Interviewer: What is the target?

Designer: Small ribosomal subunit protein uS5 from bacteria, a component of the ribosome. The chain used here may be only one domain of it. The binder is an 83-residue minibinder.

Interviewer: Here are the two sequences we start from.
Target: MARPRGQRSNNRERDRPDFDQKVLDIRRTARVVKGGRRFTFRASVVIGNRSGRVGFGMGKGADVSSAIEKAVNQAKKHMCDIPLTKHKSIPHEVYAKTGAARVVLKPAREGRGMMAGGPVRVVADLAGIKNLTGKILSRTPNKLNNARAVIDALRMLKSNV
Starting binder: DDEDDRFVRELIRYLQRLLRRAARSGRDRFAIEWAREIFRSLQRNAREGDDDGDEAMTRAEARRLYRAFQRLLRRFRRRRRRQ

This is the structural model for those sequences.
């Protein structure tokens, strides 16, 4: 009998494809408690398999690792499947609004590359999109809503094909 | 203070674990590139400042993180060459 690996019952997680992850934002929130200020951490992450599956999540925790783990777990619960074209783009133009964030994603021909920055680039990269034109149309600095808007736009693609 | 130092230490600890996990798959170059991308994201956030009342890291913390991250990468590359 093989020795237990510290009773890590992560077999369900090992049955899933490995996801790459990128941290969009790590922030701290100060709160007043007995004895002074305490920090909690908020993490926002994007995870994806670079082959058409991508998710966004956020989490809070007493330390950075806990916040990131919670964010990853949330992202896993709400994965988006994208119908990538042959040239690693999207099949059609989409628009989405989430809160004050507004985003447009447009297909791009092979060789055009990623004509997008910020949250659009991060989400598209982990989704496996190589050719895309994308833009945050709103001026809001809220990275969470911007990332959610990108995910919402991707969900509008013909994922039923 | 100790809580501010903890923020940088926790970030470095996270990046170190990320590098170690990727190293078990034999993907050292990709692991380094991946860690650099996370680091650049954190540095951009420090420069852009706070937008929702949550505190981003300060410029002093960002500089400390940069130095600590460079030391981490150097030690990581040295250890992999020995093995």
């Amino acid at each position: 009998m093989a020795r237990p690996r510290g009773q890590r019952s992560n077999n369900r997680e090992r049955d899933r494809p490995d996801f790459d992850q990128k941290v969009l934002d790590i922030r701290r929130t100060a709160r007043v408690v007995k004895g002074g200020r305490r920090f909690t951490f908020r993490a926002s992450v994007v995870i994806g398999n670079r082959s058409g599956r991508v998710g966004f999540g956020m989490g809070k925790g007493a330390d950075v690792s806990s916040a990131i783990e919670k964010a990853v777990n949330q992202a896993k619960k709400h994965m988006c499947d994208i119908p990538l074209t042959k040239h690693k783009s999207i099949p059609h133009e989409v628009y989405a609004k989430t809160g004050a964030a507004r985003v447009v994603l447009k297909p791009a021909r092979e060789g055009r590359g990623m004509m997008a920055g910020g949250p659009v680039r991060v989400v598209a990269d982990l989704a496996g999109i190589k050719n895309l034109t994308g833009k945050i149309l709103s001026r809001t600095p809220n990275k969470l809503n911007n990332a959610r808007a990108v995910i919402d736009a991707l969900r509008m693609l013909k994922s039923n094909v | 203070d100790d809580e501010d130092d903890r923020f940088v230490r926790e970030l470095i600890r996270y990046l170190q674990r990320l590098l170690r996990r990727a190293a078990r798959s034999g993907r050292d170059r990709f692991a380094i590139e991946w860690a650099r991308e996370i680091f650049r994201s954190l540095q951009r956030n420090a420069r852009e400042g706070d937008d929702d009342g949550d505190e981003a890291m300060t410029r002093a913390e960002a500089r400390r993180l940069y130095r600590a991250f460079q030391r981490l990468l150097r030690r990581f590359r040295r250890r992999r060459r020995r093995q």
Where does the binder sit?

Designer: Mostly on the target's strands, along Q21 to T29 and across F39, F41 and R42, with the helix residues V64, S65, I68 and K143 alongside. Greasy side chains lie among many positive ones. Structures and verdicts here both come from computation, not from measured affinities, so whether any design really binds is unknown.

Interviewer: Step 1 pairs the mutations F7W and E55R. What do the old residues touch, and would the variant lose its grip?

Designer: Binder F7 rests against the target's I26, R28 and F41, while E55 pairs backbone to backbone with R28. No, the predicted grip stays about the same, so the start remains the running best. W7 keeps R28 and F41 but leaves I26, and R55 finds no lasting partner. The whole pose shifts, so the contacts don't say what offsets what.

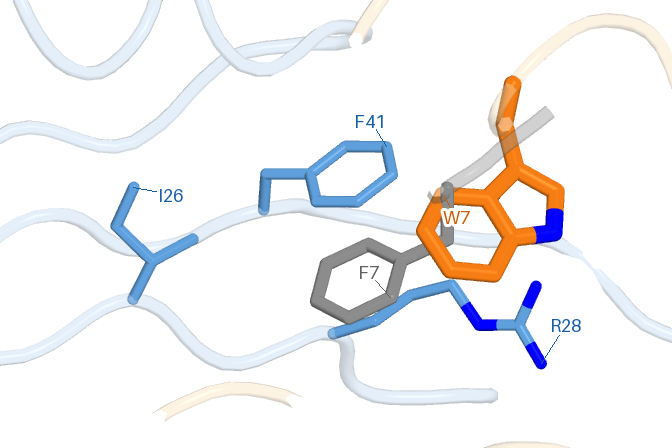
Close-up of F7W, with the old side chain gray, the new one orange and the target's I26, R28 and F41 blue. In every panel, a dashed line is a polar contact in that particular model; the text counts only contacts that most of the models share.

Interviewer: Step 2 is R17Q with L42Q. Tell me what is there now, and whether the change compromises binding.

Designer: R17 hydrogen-bonds to the target's S65, and L42 sits against I26. It doesn't compromise binding; the prediction is stronger, and both mutations enter the running best. Q42's side chain now hydrogen-bonds to the backbone of I26, while Q17 only grazes S65. Probably a polar side chain suits the exposed strand backbone, though the two mutations aren't separated.

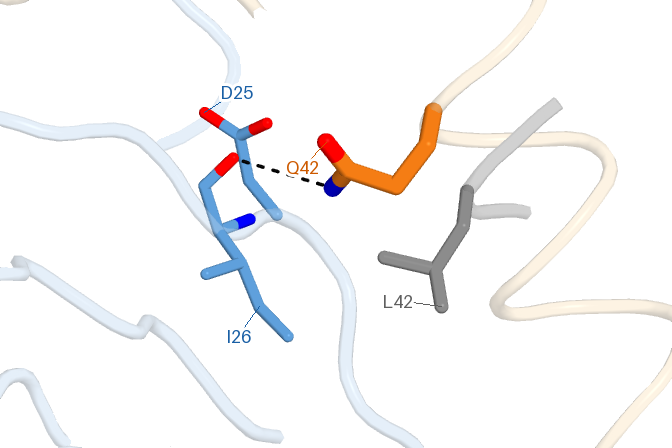
Close-up of L42Q beside the target's D25 and I26.

Interviewer: Step 3 brings Y14E and R44G. Up, down or flat?

Designer: Y14 hydrogen-bonds to the target's Q21 and leans on S65 and I68; R44 sits near K143, positive beside positive. Down, and far down, by prediction. The running best stands. The model offers no pose worth trusting, so there are no new contacts to read. One likely factor is that E14 puts a charge where an aromatic ring met I68.

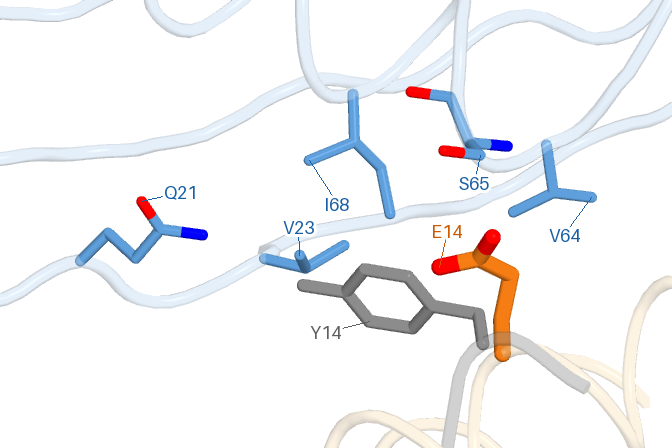
Close-up of Y14E, with the target's Q21, V23, V64, S65 and I68.

Interviewer: Step 4 combines E10R, E48L and E55P. Does this variant lose affinity?

Designer: First, the old contacts. E10 lies against the target's D63 and V64, uncomfortably close to D63's like charge. E48 has only a glancing contact with K143. E55 pairs with R28 through the backbone and forms salt bridges with R28 and R37. Yes, affinity is predicted to drop, plainly, and the running best is unchanged. R10 swings to F39 and F41, L48 holds nothing steadily, and P55 merely rests on R28. Proline carries no charge, so the lost salt bridges may be part of the cost.

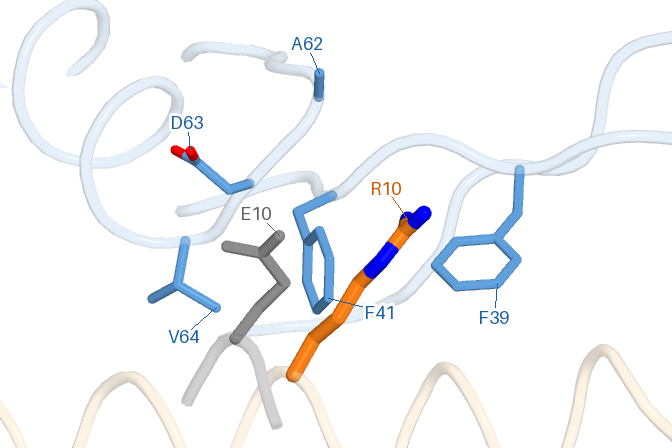
Close-up of E10R, with the target's F39, F41, A62, D63 and V64.

Interviewer: Suppose the running best acquires R6E and N45H in step 5. Which way would binding move?

Designer: R6's side chain hydrogen-bonds to the backbone of the target's F39 and A62 and lies on F41. N45 hydrogen-bonds to D25, R27 and K143. Downward, most likely, and by a lot, so neither mutation is kept. E6 holds no lasting contact, and H45 keeps only R27. Reversing the charge at position 6 probably hurts, but N45H could share the blame.

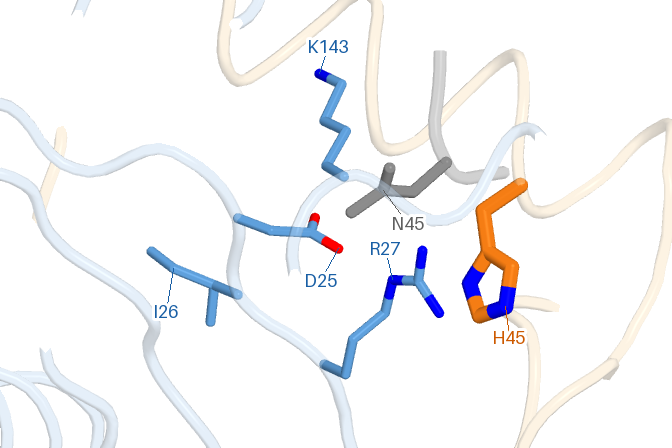
Close-up of N45H among the target's D25, I26, R27 and K143.

Interviewer: In step 6, W34Y and E37Q arrive together. Is binding tightened or loosened?

Designer: W34 lies against the target's D20 and K22, and E37 has no steady contact. Tightened, the model expects, and both mutations join the running best. Y34 hydrogen-bonds to Q21 and covers Q21, K22 and V23. Q37's side chain hydrogen-bonds to V23's backbone. Tyrosine keeps an aromatic ring and adds a hydroxyl, which seems to suit this mixed surface; the split between the two mutations is unknown.

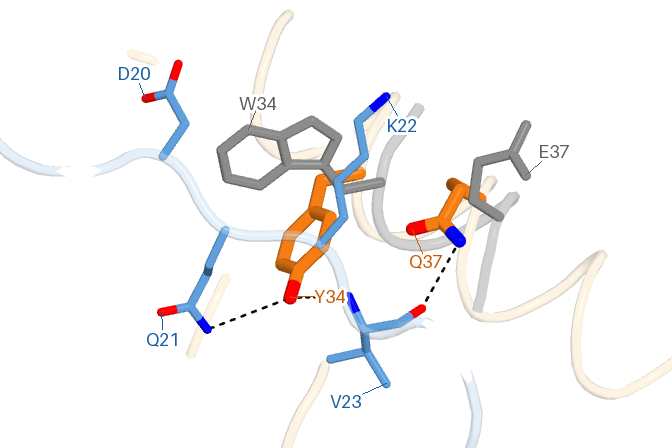
Close-up of W34Y and E37Q, with the target's D20, Q21, K22 and V23.

Interviewer: Step 7 is D52Y plus E61W. What would be replaced, and would the grip suffer?

Designer: D52 hydrogen-bonds to the target's N142, and E61 forms a salt bridge with R28. Yes, the predicted grip loosens severely, and the running best stays put. No trustworthy pose emerges, so new contacts can't be described. Both mutations remove negative charge facing a strongly positive site, a plausible reason for the loss.

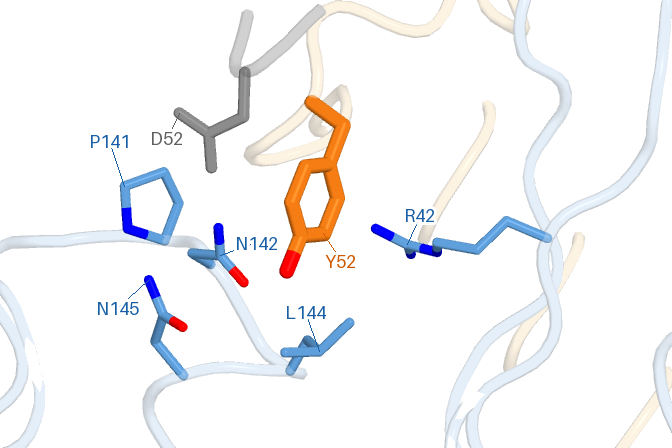
D52Y laid onto the earlier design's pose, near the target's R42, P141, N142, L144 and N145.

Interviewer: Step 8 swaps in E3V and F7E. Is binding compromised?

Designer: E3 rests on the target's F39, and F7 fits among I26, R27, R28 and F41. Yes, badly compromised according to the prediction, and the running best holds. Again there is no reliable pose. F7E replaces a greasy ring with a charge beside I26 and F41, which probably matters, though E3V came along with it.

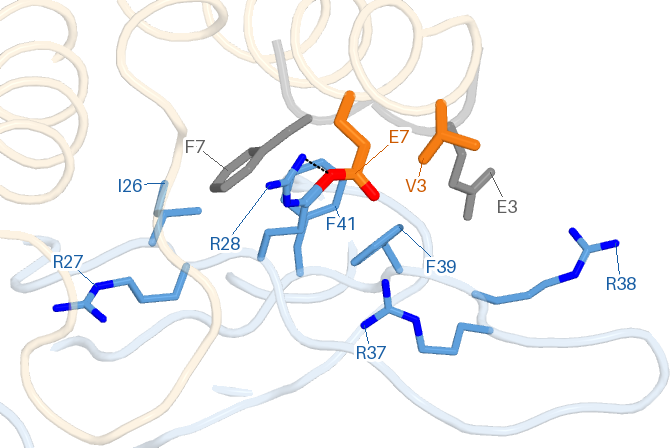
Close-up of F7E and E3V, with the target's I26, R27, R28, R37, R38, F39 and F41.

Interviewer: Step 9 has Q17R, which restores the starting residue, and I38N. Up, down or flat?

Designer: Q17 scarcely meets the target's S65, and I38 lies against V23. Down, far down, in the model's view; the running best keeps Q17 and I38. R17 regains its hydrogen bond to S65 and N38 still reaches V23, but Y34 loses its hydrogen bond to Q21 and Q42 loses its own to I26's backbone. Asparagine is more polar than isoleucine, likely a poorer match for V23.

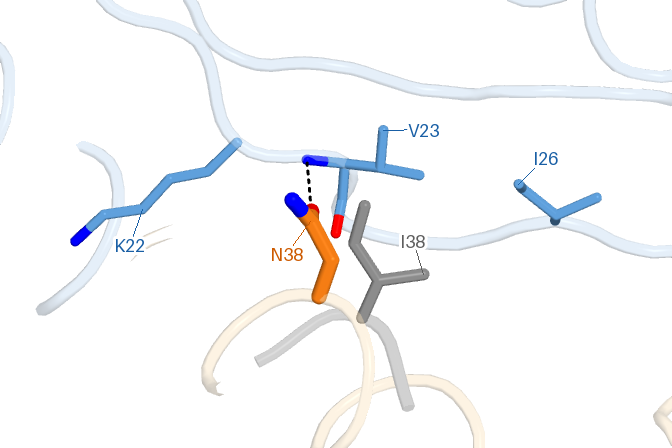
Close-up of I38N beside the target's K22, V23 and I26.

Interviewer: Does the variant in step 10, with L11V, Q37K and E55D, lose affinity?

Designer: L11 has slight contact with the target's I26 and V64. Q37 hydrogen-bonds to V23's backbone, and E55 has its backbone pairing and salt bridges with R28 and R37. Yes, a large loss is predicted, and the running best is unchanged. V11 settles on I26, K37 finds nothing steady, and D55 keeps the backbone pairing but not the salt bridges. Nearby, D54 lets go of T29. Aspartate's shorter side chain may reach less well, but three mutations share this result.

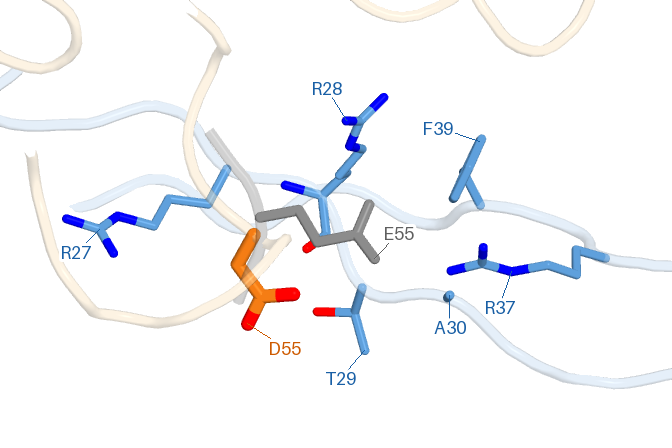
Close-up of E55D, with the target's R27, R28, T29, A30, R37 and F39.

Interviewer: If the running best took on E10I and A56Y in step 11, which direction would binding move?

Designer: E10 touches the target's F41, D63 and V64, with D63's like charge close by. A56 only skims R27 and R28. Downward, most likely, and steeply; the running best remains. Yet I10 keeps all three neighbors, and Y56 gains D25 and a hydrogen bond to R27. Elsewhere, R6 drops F41 and the backbone of A62. The contacts don't account for so large a fall.

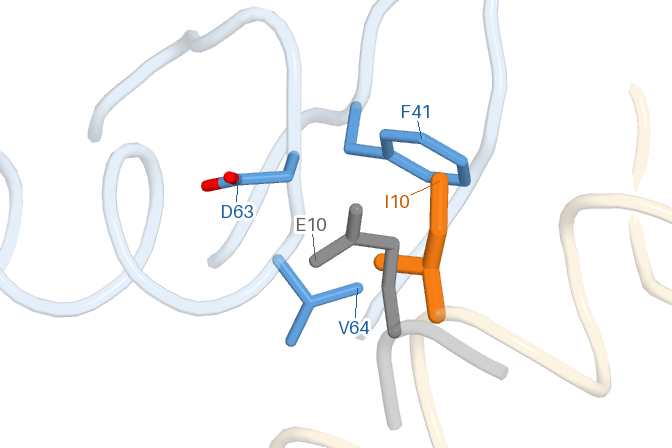
Close-up of E10I beside the target's F41, D63 and V64.

Interviewer: Step 12 is E3N, Y34F and Q42D. Tightened or loosened?

Designer: E3 rests on the target's F39. Y34 hydrogen-bonds to Q21 and covers K22 and V23, and Q42 hydrogen-bonds to I26's backbone. Loosened, and greatly, by the model's reckoning, so all three old residues stay. No dependable pose is produced. F34 lacks the hydroxyl that could bond to Q21, one possible contributor among three.

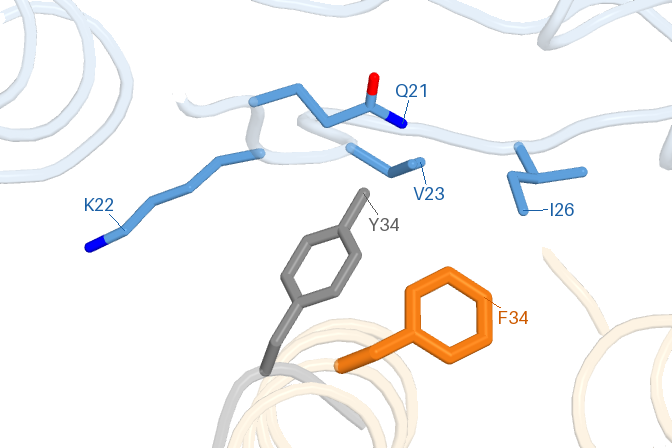
Y34F laid onto the earlier design's pose, near the target's Q21, K22, V23 and I26.

Interviewer: With Y14F and E61T in step 13, would the design lose its grip?

Designer: Y14 now lies against the target's V64, S65 and I68, and E61 keeps its salt bridge with R28. Yes, the grip is predicted to loosen a great deal, and the running best stands. F14 still meets V64 and I68 and adds I26, but leaves S65. T61 holds nothing steadily. Threonine can't replace E61's charge, a likely part of the cost, even though D4 picks up a salt bridge with R28.

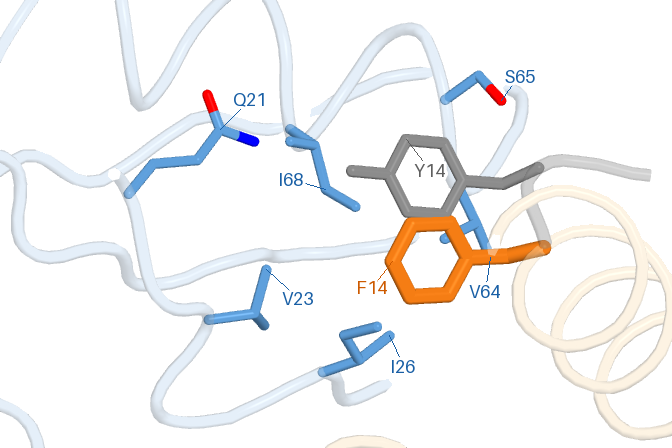
Close-up of Y14F, with the target's Q21, V23, I26, V64, S65 and I68.

Interviewer: Step 14 joins F7Y, Q37R and D50G. Does that compromise binding?

Designer: F7 sits among the target's I26, R27, R28 and F41; Q37 hydrogen-bonds to V23's backbone; D50 has a faint contact with R27. Yes, the model expects plainly weaker binding, and nothing is carried forward. Y7 hydrogen-bonds to I26's backbone but loses touch with R27, R37 only brushes V122, and G50 changes little. Adding positive charge at 37, on an already positive site, may be unhelpful.

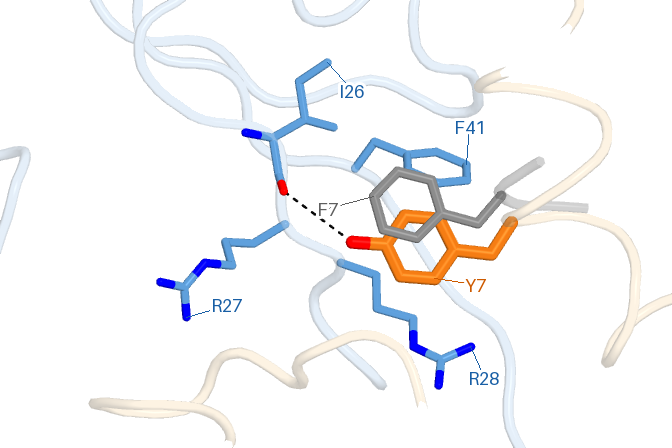
Close-up of F7Y, with the target's I26, R27, R28 and F41.

Interviewer: Step 15 tries D50G again, now with E3D and E10A. Up, down or flat?

Designer: E3 rests on the target's F39, E10 touches F41, V64 and like-charged D63, and D50 hardly meets R27. Up, says the prediction, and all three mutations enter the running best. D3 keeps F39, A10 keeps only F41, and G50's backbone hydrogen-bonds to R27. Relief from D63's like charge may help, but E10I offered that too and fell with A56Y, so it can't be the whole story.

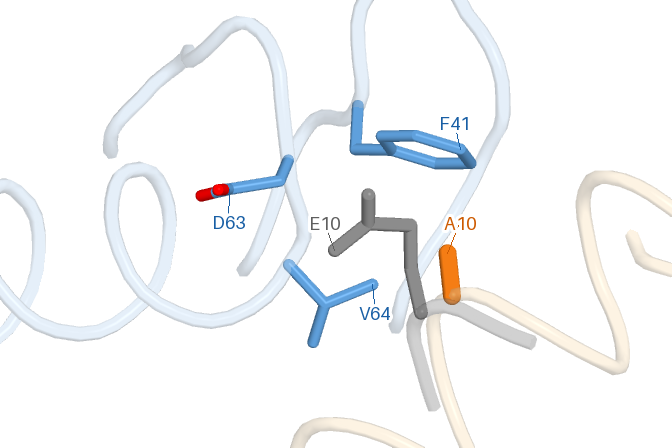
Close-up of E10A beside the target's F41, D63 and V64.

Interviewer: So which design is best overall?

Designer: The one from step 15, predicted to be far better than the start. It carries E3D, E10A, R17Q, W34Y, E37Q, L42Q and D50G.
Final binder: DDDDDRFVRALIRYLQQLLRRAARSGRDRFAIEYARQIFRSQQRNAREGGDDGDEAMTRAEARRLYRAFQRLLRRFRRRRRRQ

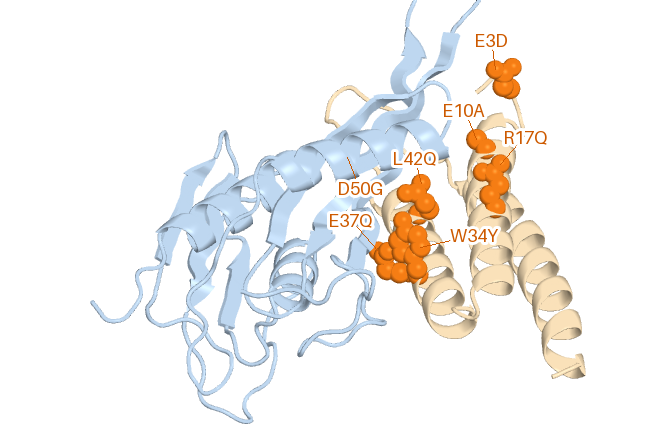
The whole final complex, target pale blue and binder pale orange, with side chains that differ from the start shown as orange spheres.

Interviewer: What does this target want from a binder?

Designer: The predictions favor three things. First, greasy or aromatic side chains where the target is greasy: F7 toward I26 and F41, Y14 toward V64 and I68, and I38 against V23. At position 7, tryptophan came out even, while tyrosine and glutamate came out worse, always in company.

Second, uncharged polar side chains along the strand edge. Q37 and Q42 reach the backbone of V23 and I26, N45 reaches L24 and D25, and Y34 pairs with Q21. Lysine or arginine at 37, and aspartate at 42, appeared only in losing combinations.

Third, negative charge facing the positive residues: D52 and D54 toward R42, E55 and E61 toward R28, and E48 toward K143. E55R was neutral in the starting design, so that position is less certain.

Avoid charges in the greasy pockets, and be wary of removing acids near the arginines. At position 10, near D63, alanine is the only replacement that came through, though its partners may deserve some credit. Most mutations were tried together, so treat these as leanings to test singly.